# Editing a nanobody against an archaeal exosome protein

The target is an exosome protein from Candidatus Methanosuratincola: MISKVSMSLICHATEDPRKVEQALLNLLPEGMRGSAQIKYTIARGHHGNEIRVASLEEEGTRAKDAVDYMTKLLPPGDLLRLRDEIDRFFDSRSALFIRFEKQKAYAGSLRLSESDDIIRVKISLQLRKGEDTKSRLLEILSLA

The starting nanobody, numbered sequentially like the target: EVQLVESGGGLVQAGGSLRLSCVASGINSDFDFAAWYRQPPGNERDWVATIWVRLTYYADSVKGRFTVSRDNAKNTLYLQMNSLEPEDTATYYCWDLDDKIWGQGTLVTVSS

Here is the predicted structure of the unmutated complex.
Amino acid sequence: MISKVSMSLICHATEDPRKVEQALLNLLPEGMRGSAQIKYTIARGHHGNEIRVASLEEEGTRAKDAVDYMTKLLPPGDLLRLRDEIDRFFDSRSALFIRFEKQKAYAGSLRLSESDDIIRVKISLQLRKGEDTKSRLLEILSLA
Amino acid sequence: EVQLVESGGGLVQAGGSLRLSCVASGINSDFDFAAWYRQPPGNERDWVATIWVRLTYYADSVKGRFTVSRDNAKNTLYLQMNSLEPEDTATYYCWDLDDKIWGQGTLVTVSS
């Protein structure tokens, strides 16, 4: 069962925060966007080199709906890769870590990413001991 | 039961090098978003370095001398400190910005 989803990215000093926030909101179904709360974490350096991380968290049913939406947005090749290689995205202690292309999310599409400027998605799971982890992950994510 | 444990601190002469480690336990952390801070004696905690995926950021005072890196297979974050100066004397802390937890710190003392 999905308990929480956390989506985060760096807002670079030269970026428009509204566009960064839109990239996060685009991962949610439209009906959930108005009630979503985006929070910032700031790591301060000297001489104005702030690092700003924008994040959005959803729990319970809203987390499930967000994850289902993201899997529907993925093109078939990325969805197949996610399904076939799910254990590479899984932290053995109950989380999936998935990275999406930030610029594509601005534009309203979704792609798995291996680049550095990404949206980082952490999906927190409730798993029981003794379950077939790969099969259970695919079931939880509706990737059958 | 999330825990971060720093190690590798000690006494070193100016110009020397140290490598600090931060080991995560209790959860899997990929250290995709983590930072090093330091607290000089009698002063506030200062930011040192941040890692975001493969991007790295450094405070101006340590740029060119310090390198942050990670080994996700070992759940370990590193700080390589070269050309150490007495002003680098501090207790060094790692911080997992995703889970918002601190380590307990490791003391670095740089003598002249």
């Amino acid at each position: 069962m999905i308990s929480k989803v956390s989506m985060s990215l760096i807002c670079h000093a030269t970026e428009d925060p509204r566009k960064v926030e839109q990239a996060l909101l685009n991962l949610l179904p439209e009906g959930m966007r108005g009630s979503a709360q985006i929070k910032y974490t700031i790591a301060r350096g000297h001489h104005g080199n702030e690092i700003r991380v924008a994040s959005l968290e959803e729990e319970g049913t809203r987390a499930k709906d967000a994850v289902d939406y993201m899997t529907k947005l993925l093109p078939p090749g990325d969805l197949l890769r996610l399904r076939d290689e799910i254990d590479r995205f899984f932290d053995s202690r109950s989380a999936l870590f998935i990275r999406f292309e930030k610029q594509k999310a601005y534009a309203g599409s979704l792609r798995l990413s291996e680049s550095d400027d990404i949206i980082r998605v952490k999906i927190s799971l409730q798993l029981r001991k003794g379950e077939d982890t790969k099969s259970r992950l695919l079931e939880i994510l509706s990737l059958a | 039961e999330v825990q971060l444990v720093e190690s590798g601190g000690g006494l070193v002469q100016a110009g020397g090098s140290l490598r600090l480690s931060c080991v995560a336990s209790g959860i899997n952390s990929d250290f995709d978003f983590a930072a090093w801070y330091r607290q000089p004696p009698g002063n506030e905690r200062d930011w040192v370095a941040t890692i975001w995926v493969r991007l790295t950021y450094y405070a101006d005072s340590v740029k060119g001398r310090f390198t942050v890196s990670r080994d996700n297979a070992k759940n370990t974050l590193y700080l390589q400190m070269n050309s150490l100066e007495p002003e680098d004397t501090a207790t060094y802390y790692c911080w997992d910005l995703d889970d918002k937890i601190w380590g307990q710190g490791t003391l670095v003392t740089v003598s002249s």

Every structure and binding outcome here is a computed prediction, with nothing measured in an assay.

## CDR3 and CDR1

Where does the Asp98→Ser variant land relative to the starting sequence, our first parent?

Result: Below it, in the prediction. Asp98 in CDR3 forms a salt bridge with the target's Arg120, while the serine variant has no reliable pose. Losing the negative charge is the likely cause.

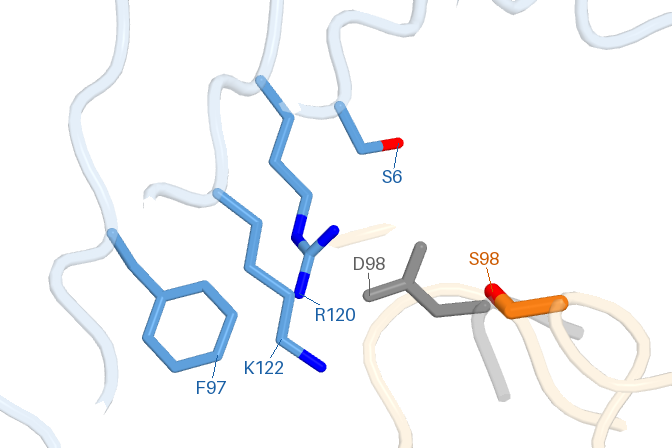
Asp98→Ser near the target's Arg120 and Lys122, with the old side chain gray, the new one orange and target residues blue. In every panel, a dashed line is a polar contact in that particular model; a bond that most other predictions lack is treated as absent in the text.

Does Asn28→Asp + Asp30→Asn hold the target more firmly than the parent sequence does?

Result: Yes, it is predicted to. In CDR1, Asn28 rests against the target's Asp91 and Arg93, whereas Asp28 only grazes the area. Position 30 stays on the target's Phe97 and trades its Arg120 salt bridge for a hydrogen bond. Neither edit can claim the credit alone, and both carry forward.

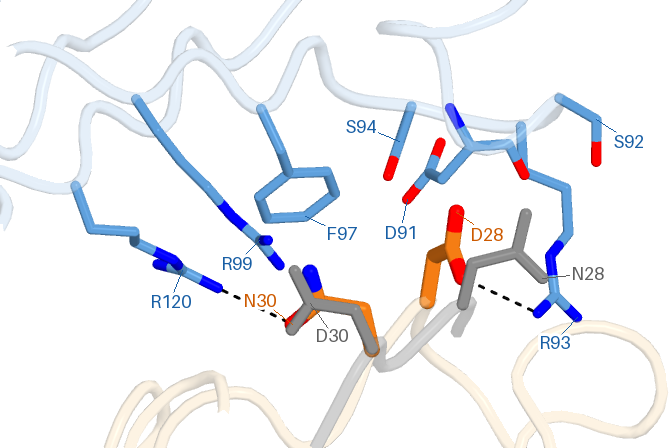
Asn28→Asp + Asp30→Asn with the target's Asp91, Arg93, Phe97 and Arg120.

## Around the target's Asp116 and Arg120

Does Arg54→Phe + Leu55→Ser help, hurt or make no difference?

Result: It hurts predicted binding. Arg54 in CDR2 pairs with the target's Asp116 and hydrogen-bonds to the backbone of Glu114 and Ser115. Phenylalanine can do neither and hardly reaches this acidic loop. Ser55 adds a hydrogen bond to Asp116, apparently too little to compensate.

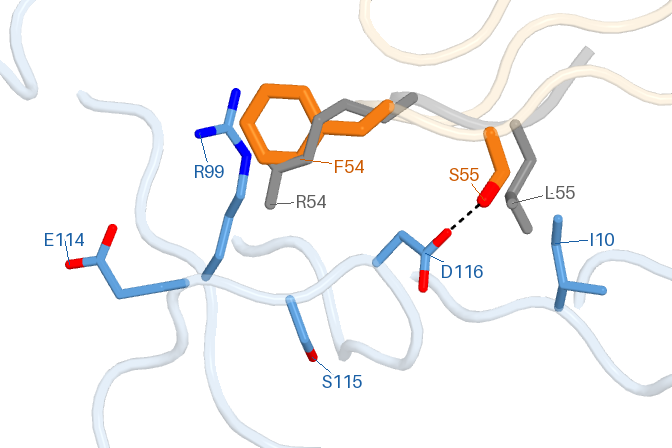
Arg54→Phe + Leu55→Ser beside the target's Glu114, Ser115 and Asp116.

Where does Asp28→Val + Asp98→Phe land against the parent sequence?

Result: Far below it, as modelled, with no dependable pose. Asp28 has only glancing contacts to lose, so removing the Asp98 bridge to the target's Arg120 is the stronger suspect.

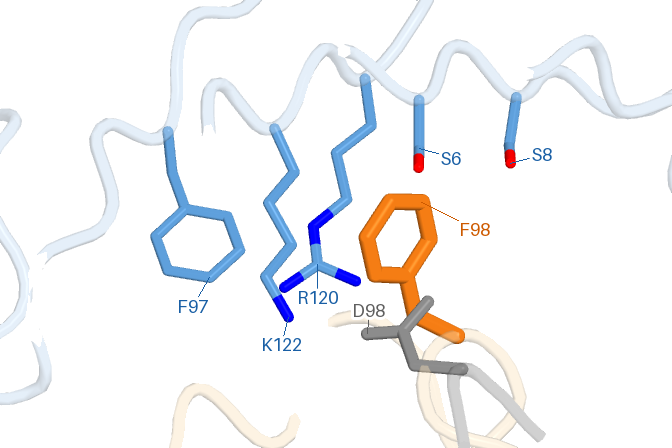
Asp98→Phe near the target's Phe97, Arg120 and Lys122.

## The target's Thr41 strand and Ser8–Ile10

Is the target bound more firmly with Leu97→Tyr?

Result: Yes, more firmly in the prediction. Leu97 in CDR3 just brushes the target's Thr41 and Ala43, and the larger tyrosine settles against both, plausibly filling a gap. The binder's Thr50 also gains a hydrogen bond to the target's Arg44 backbone, though Asn30 loses its bond to Arg120. Tyr97 joins the parent sequence.

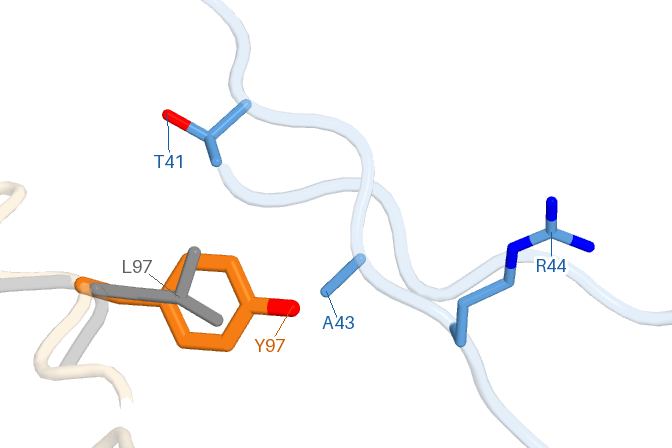
Leu97→Tyr beside the target's Thr41, Ala43 and Arg44.

How does Phe33→Val + Trp52→Gln rate?

Result: It is predicted to hurt. Trp52 in CDR2 covers the target's Ser8, Leu9, Ile10, Val53 and Arg120. Glutamine keeps only Ile10 and adds a hydrogen bond to the Asp116 backbone. Val33 loses phenylalanine's hold on the target's Ala43 and Val53, and the pose shifts. Removing both rings probably leaves this largely nonpolar patch poorly covered.

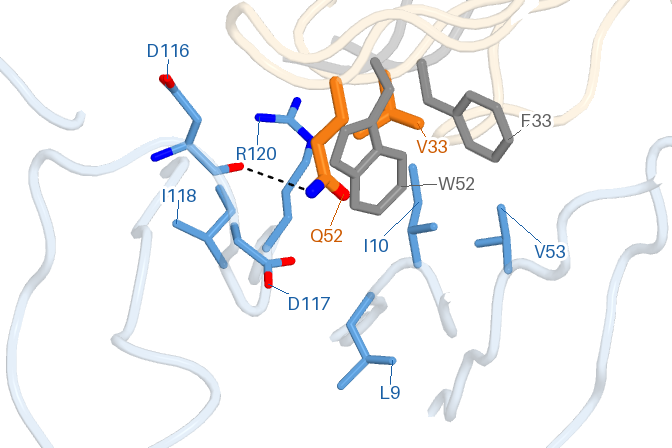
Phe33→Val + Trp52→Gln with the target's Leu9, Ile10, Val53 and Arg120.

## CDR1 and the aromatic contacts

Where does the Asp28→Gln + Tyr97→Trp variant fall?

Result: Far below the parent sequence, by prediction. In the current parent, Asp28 hydrogen-bonds to the target's Ser94 and, through backbone, to Lys122, but Gln28 finds no lasting contact. Trp97 keeps the target's Thr41 and swaps Ala43 for Val53. The binder repositions and Asn30 leaves the target's Phe97. Either edit could be responsible.

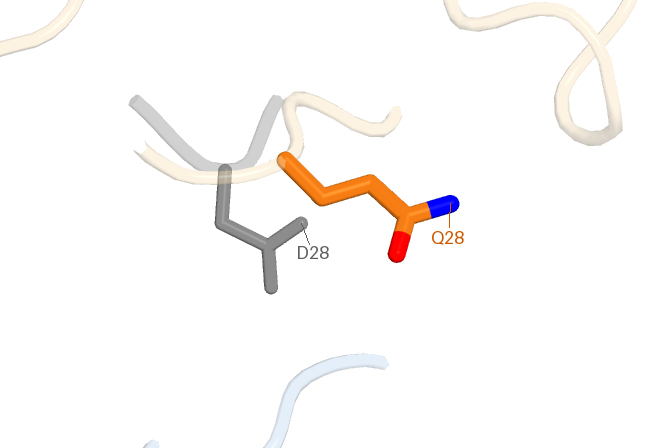
Asp28→Gln, with the old binder laid onto the new pose and no target residue close enough to draw.

Does Asn30→Trp + Tyr57→Ser give a firmer grip?

Result: No, the predicted grip is much weaker, and no pose can be trusted. Asn30 lies against the target's Phe97, and Tyr57 against Gly45, His46 and Ile51. Tryptophan may crowd the first site, while serine is probably too small to cover the second.

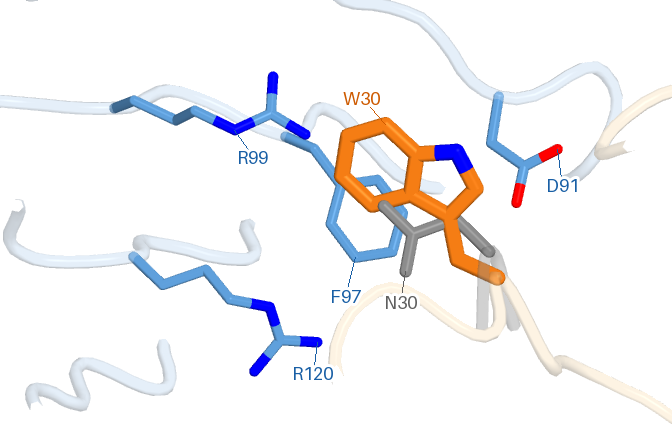
Asn30→Trp near the target's Asp91, Phe97, Arg99 and Arg120.

## CDR2 and its neighbors

Is Trp52→Phe helpful, harmful or neutral?

Result: About neutral in the prediction, so the parent sequence stays. Phenylalanine gives up the target's Ser8 but still covers Leu9, Ile10, Val53 and Arg120. A single ring seems to be enough here.

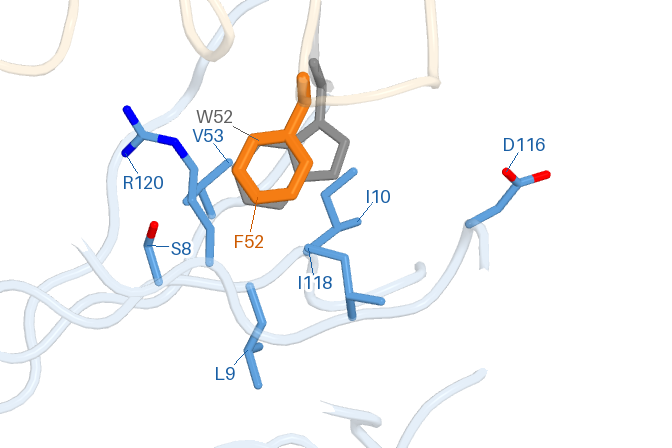
Trp52→Phe with the target's Ser8, Leu9, Ile10 and Arg120.

Where does Trp52→Phe + Val53→Ala land?

Result: Above the parent sequence, as computed. The binder's Val53 lies on the target's Ile118 and Arg120. Alanine meets Arg99 instead, and the pose adjusts, with Phe52 reaching Ile118 and the binder's Asp46 meeting the target's His46. Since Phe52 alone is neutral, the gain points to Ala53, whose small size may let the loop seat better. Both edits are kept.

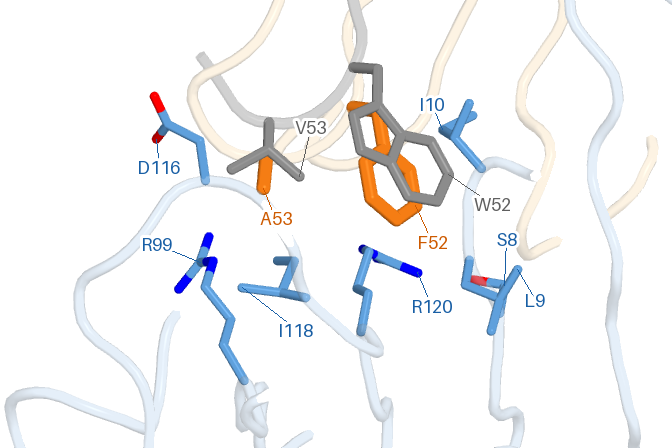
Trp52→Phe + Val53→Ala with the target's Ile10, Arg99, Ile118 and Arg120.

Does Phe33→Thr + Ala59→Thr tighten binding?

Result: No, predicted binding weakens. Thr33 hydrogen-bonds to the target's Arg120 but loses phenylalanine's contact with Val53. Position 59 stays marginal, yet nearby framework residues Trp47 and Asp60 lose backbone hydrogen bonds to the target's Arg44 and Asn49. Those losses may matter, but cannot be pinned on one edit.

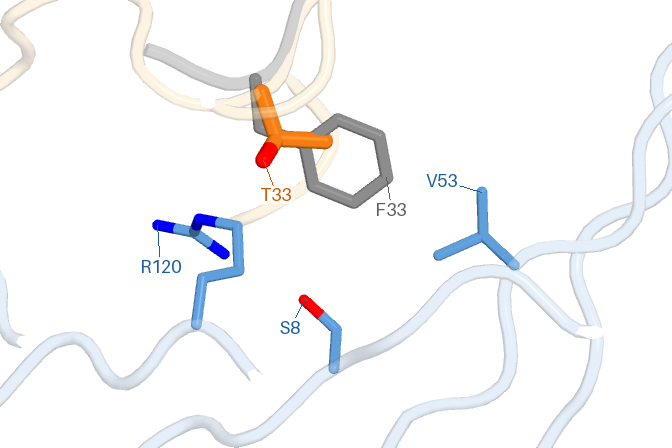
Phe33→Thr beside the target's Ser8, Val53 and Arg120.

How should we rate Phe52→His + Leu55→Ala?

Result: It helps, according to the prediction. Histidine keeps a ring against the target's Leu9, Ile10 and Arg120 while adding hydrogen bonds to Ser8's side chain and backbone. Ala55 still touches the target's Asp116, with less greasy bulk beside that charge. Either change could contribute, and the pair carries forward.

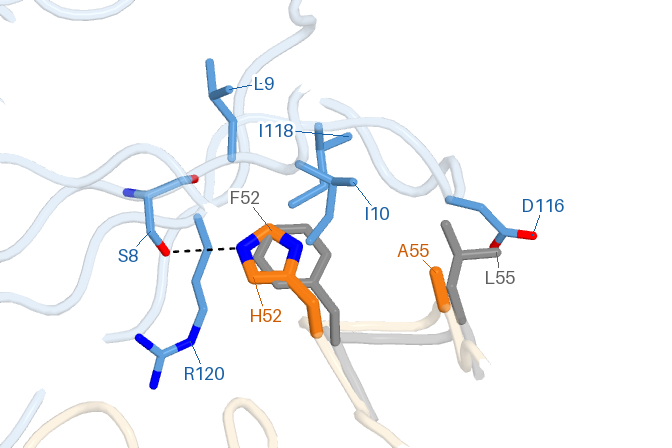
Phe52→His + Leu55→Ala with the target's Ser8, Ile10, Asp116 and Arg120.

## The loops around the target's Arg120

Where does Ser29→Ala sit relative to the parent sequence?

Result: Roughly on par in the prediction, and it is not adopted. Neither side chain holds a consistent contact with the target, which probably explains the indifference.

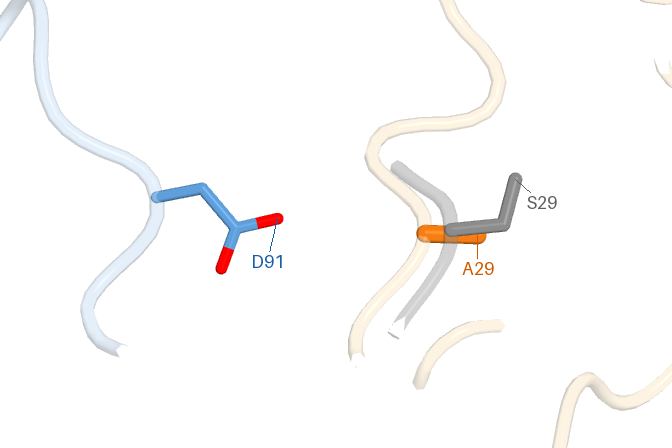
Ser29→Ala near the target's Asp91.

Does Asp98→Gln bind the target more firmly?

Result: No, it is predicted to bind far less firmly. Asp98 now forms salt bridges with both Arg120 and Lys122 on the target. Glutamine hydrogen-bonds to Ser6 and Arg120 but cannot balance their neighborhood's positive charge, and the binder's Lys100 loses its bridge to the target's Glu57. Like the serine variant, this suggests that polarity cannot stand in for charge.

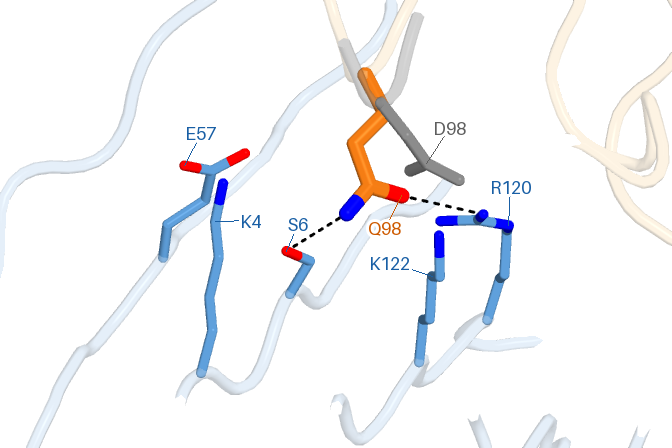
Asp98→Gln with the target's Ser6, Glu57, Arg120 and Lys122.

Does Ala55→Asp + Asp98→Ile help or hurt?

Result: It hurts predicted binding badly, leaving no credible pose. Isoleucine cannot make Asp98's salt bridges, which may be explanation enough. Asp55 would also put a negative charge where alanine touches the target's Asp116, a possible added cost.

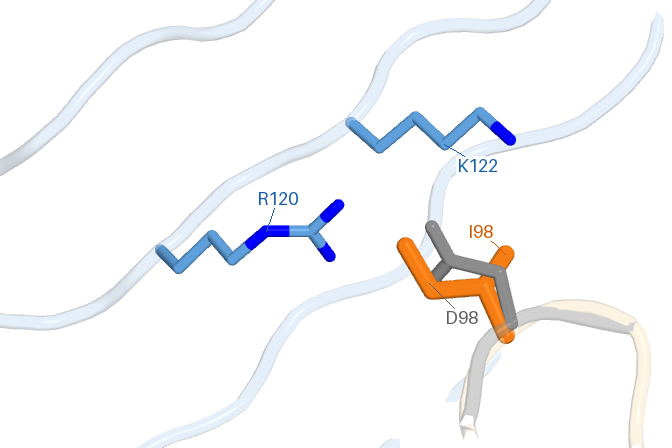
Asp98→Ile near the target's Arg120 and Lys122, with the variant laid onto the earlier design's pose.

Where does the Phe33→Val + His52→Phe variant land?

Result: About level in the prediction, so the parent sequence stands. Val33 keeps only the target's Arg120, releasing Ser8 and Val53. Phe52 loses histidine's hydrogen bonds but covers both released residues, which may compensate. Position 33 apparently can shrink when a suitable ring sits at 52.

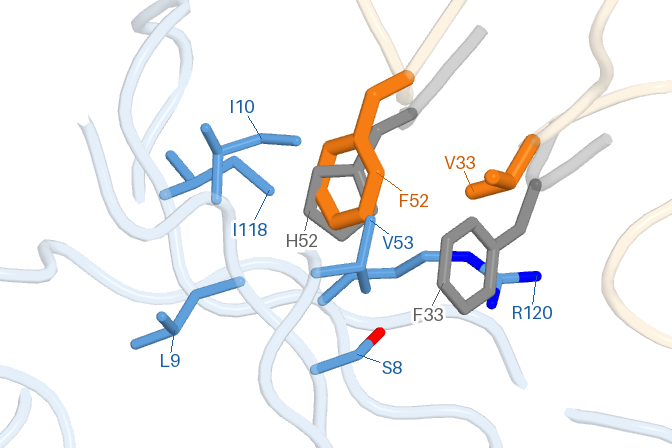
Phe33→Val + His52→Phe with the target's Ser8, Ile10, Val53 and Arg120.

## What this target wants

The best design carries Asn28→Asp + Asp30→Asn + Trp52→His + Val53→Ala + Leu55→Ala + Leu97→Tyr. It has a confidently modelled interface and is predicted to bind far better than the start.

Its sequence: EVQLVESGGGLVQAGGSLRLSCVASGIDSNFDFAAWYRQPPGNERDWVATIHARATYYADSVKGRFTVSRDNAKNTLYLQMNSLEPEDTATYYCWDYDDKIWGQGTLVTVSS

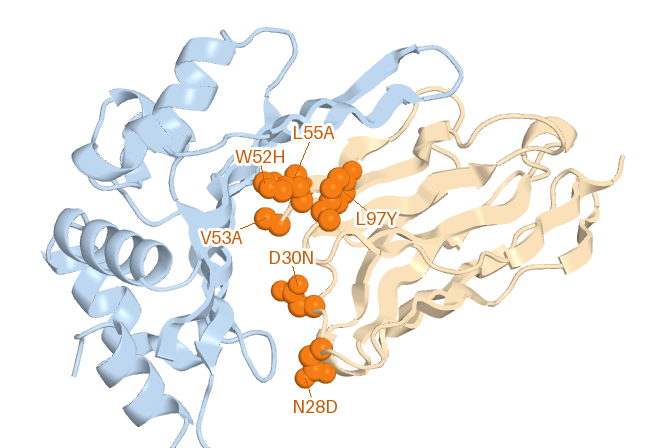
The final complex, with the target pale blue, the binder pale orange and side chains that differ from the start as orange spheres.

The predictions most clearly favor aspartate at binder position 98, facing the target's Arg120 and Lys122. Every variant that replaces it does worse. The binder's Asp32 also pairs with Arg120, and framework Trp47 lies along the target's Ala43–Gly45, though neither is tested.

Over the target's Ser8–Ile10, they favor a ring at 52, with histidine also offering hydrogen bonds, and small side chains at 53 and 55. Tyrosine beats leucine at 97, although it is not among the final pose's main contacts. On evidence from paired edits, they also support keeping Asp28, Asn30, Arg54 toward the target's acidic loop, and Tyr57 over its Ile10 and Ile51.

Above all, the predictions argue against neutralizing position 98. More tentatively, they discourage bulk at 30, a negative charge at 55, and removing the rings at 33 and 52 together.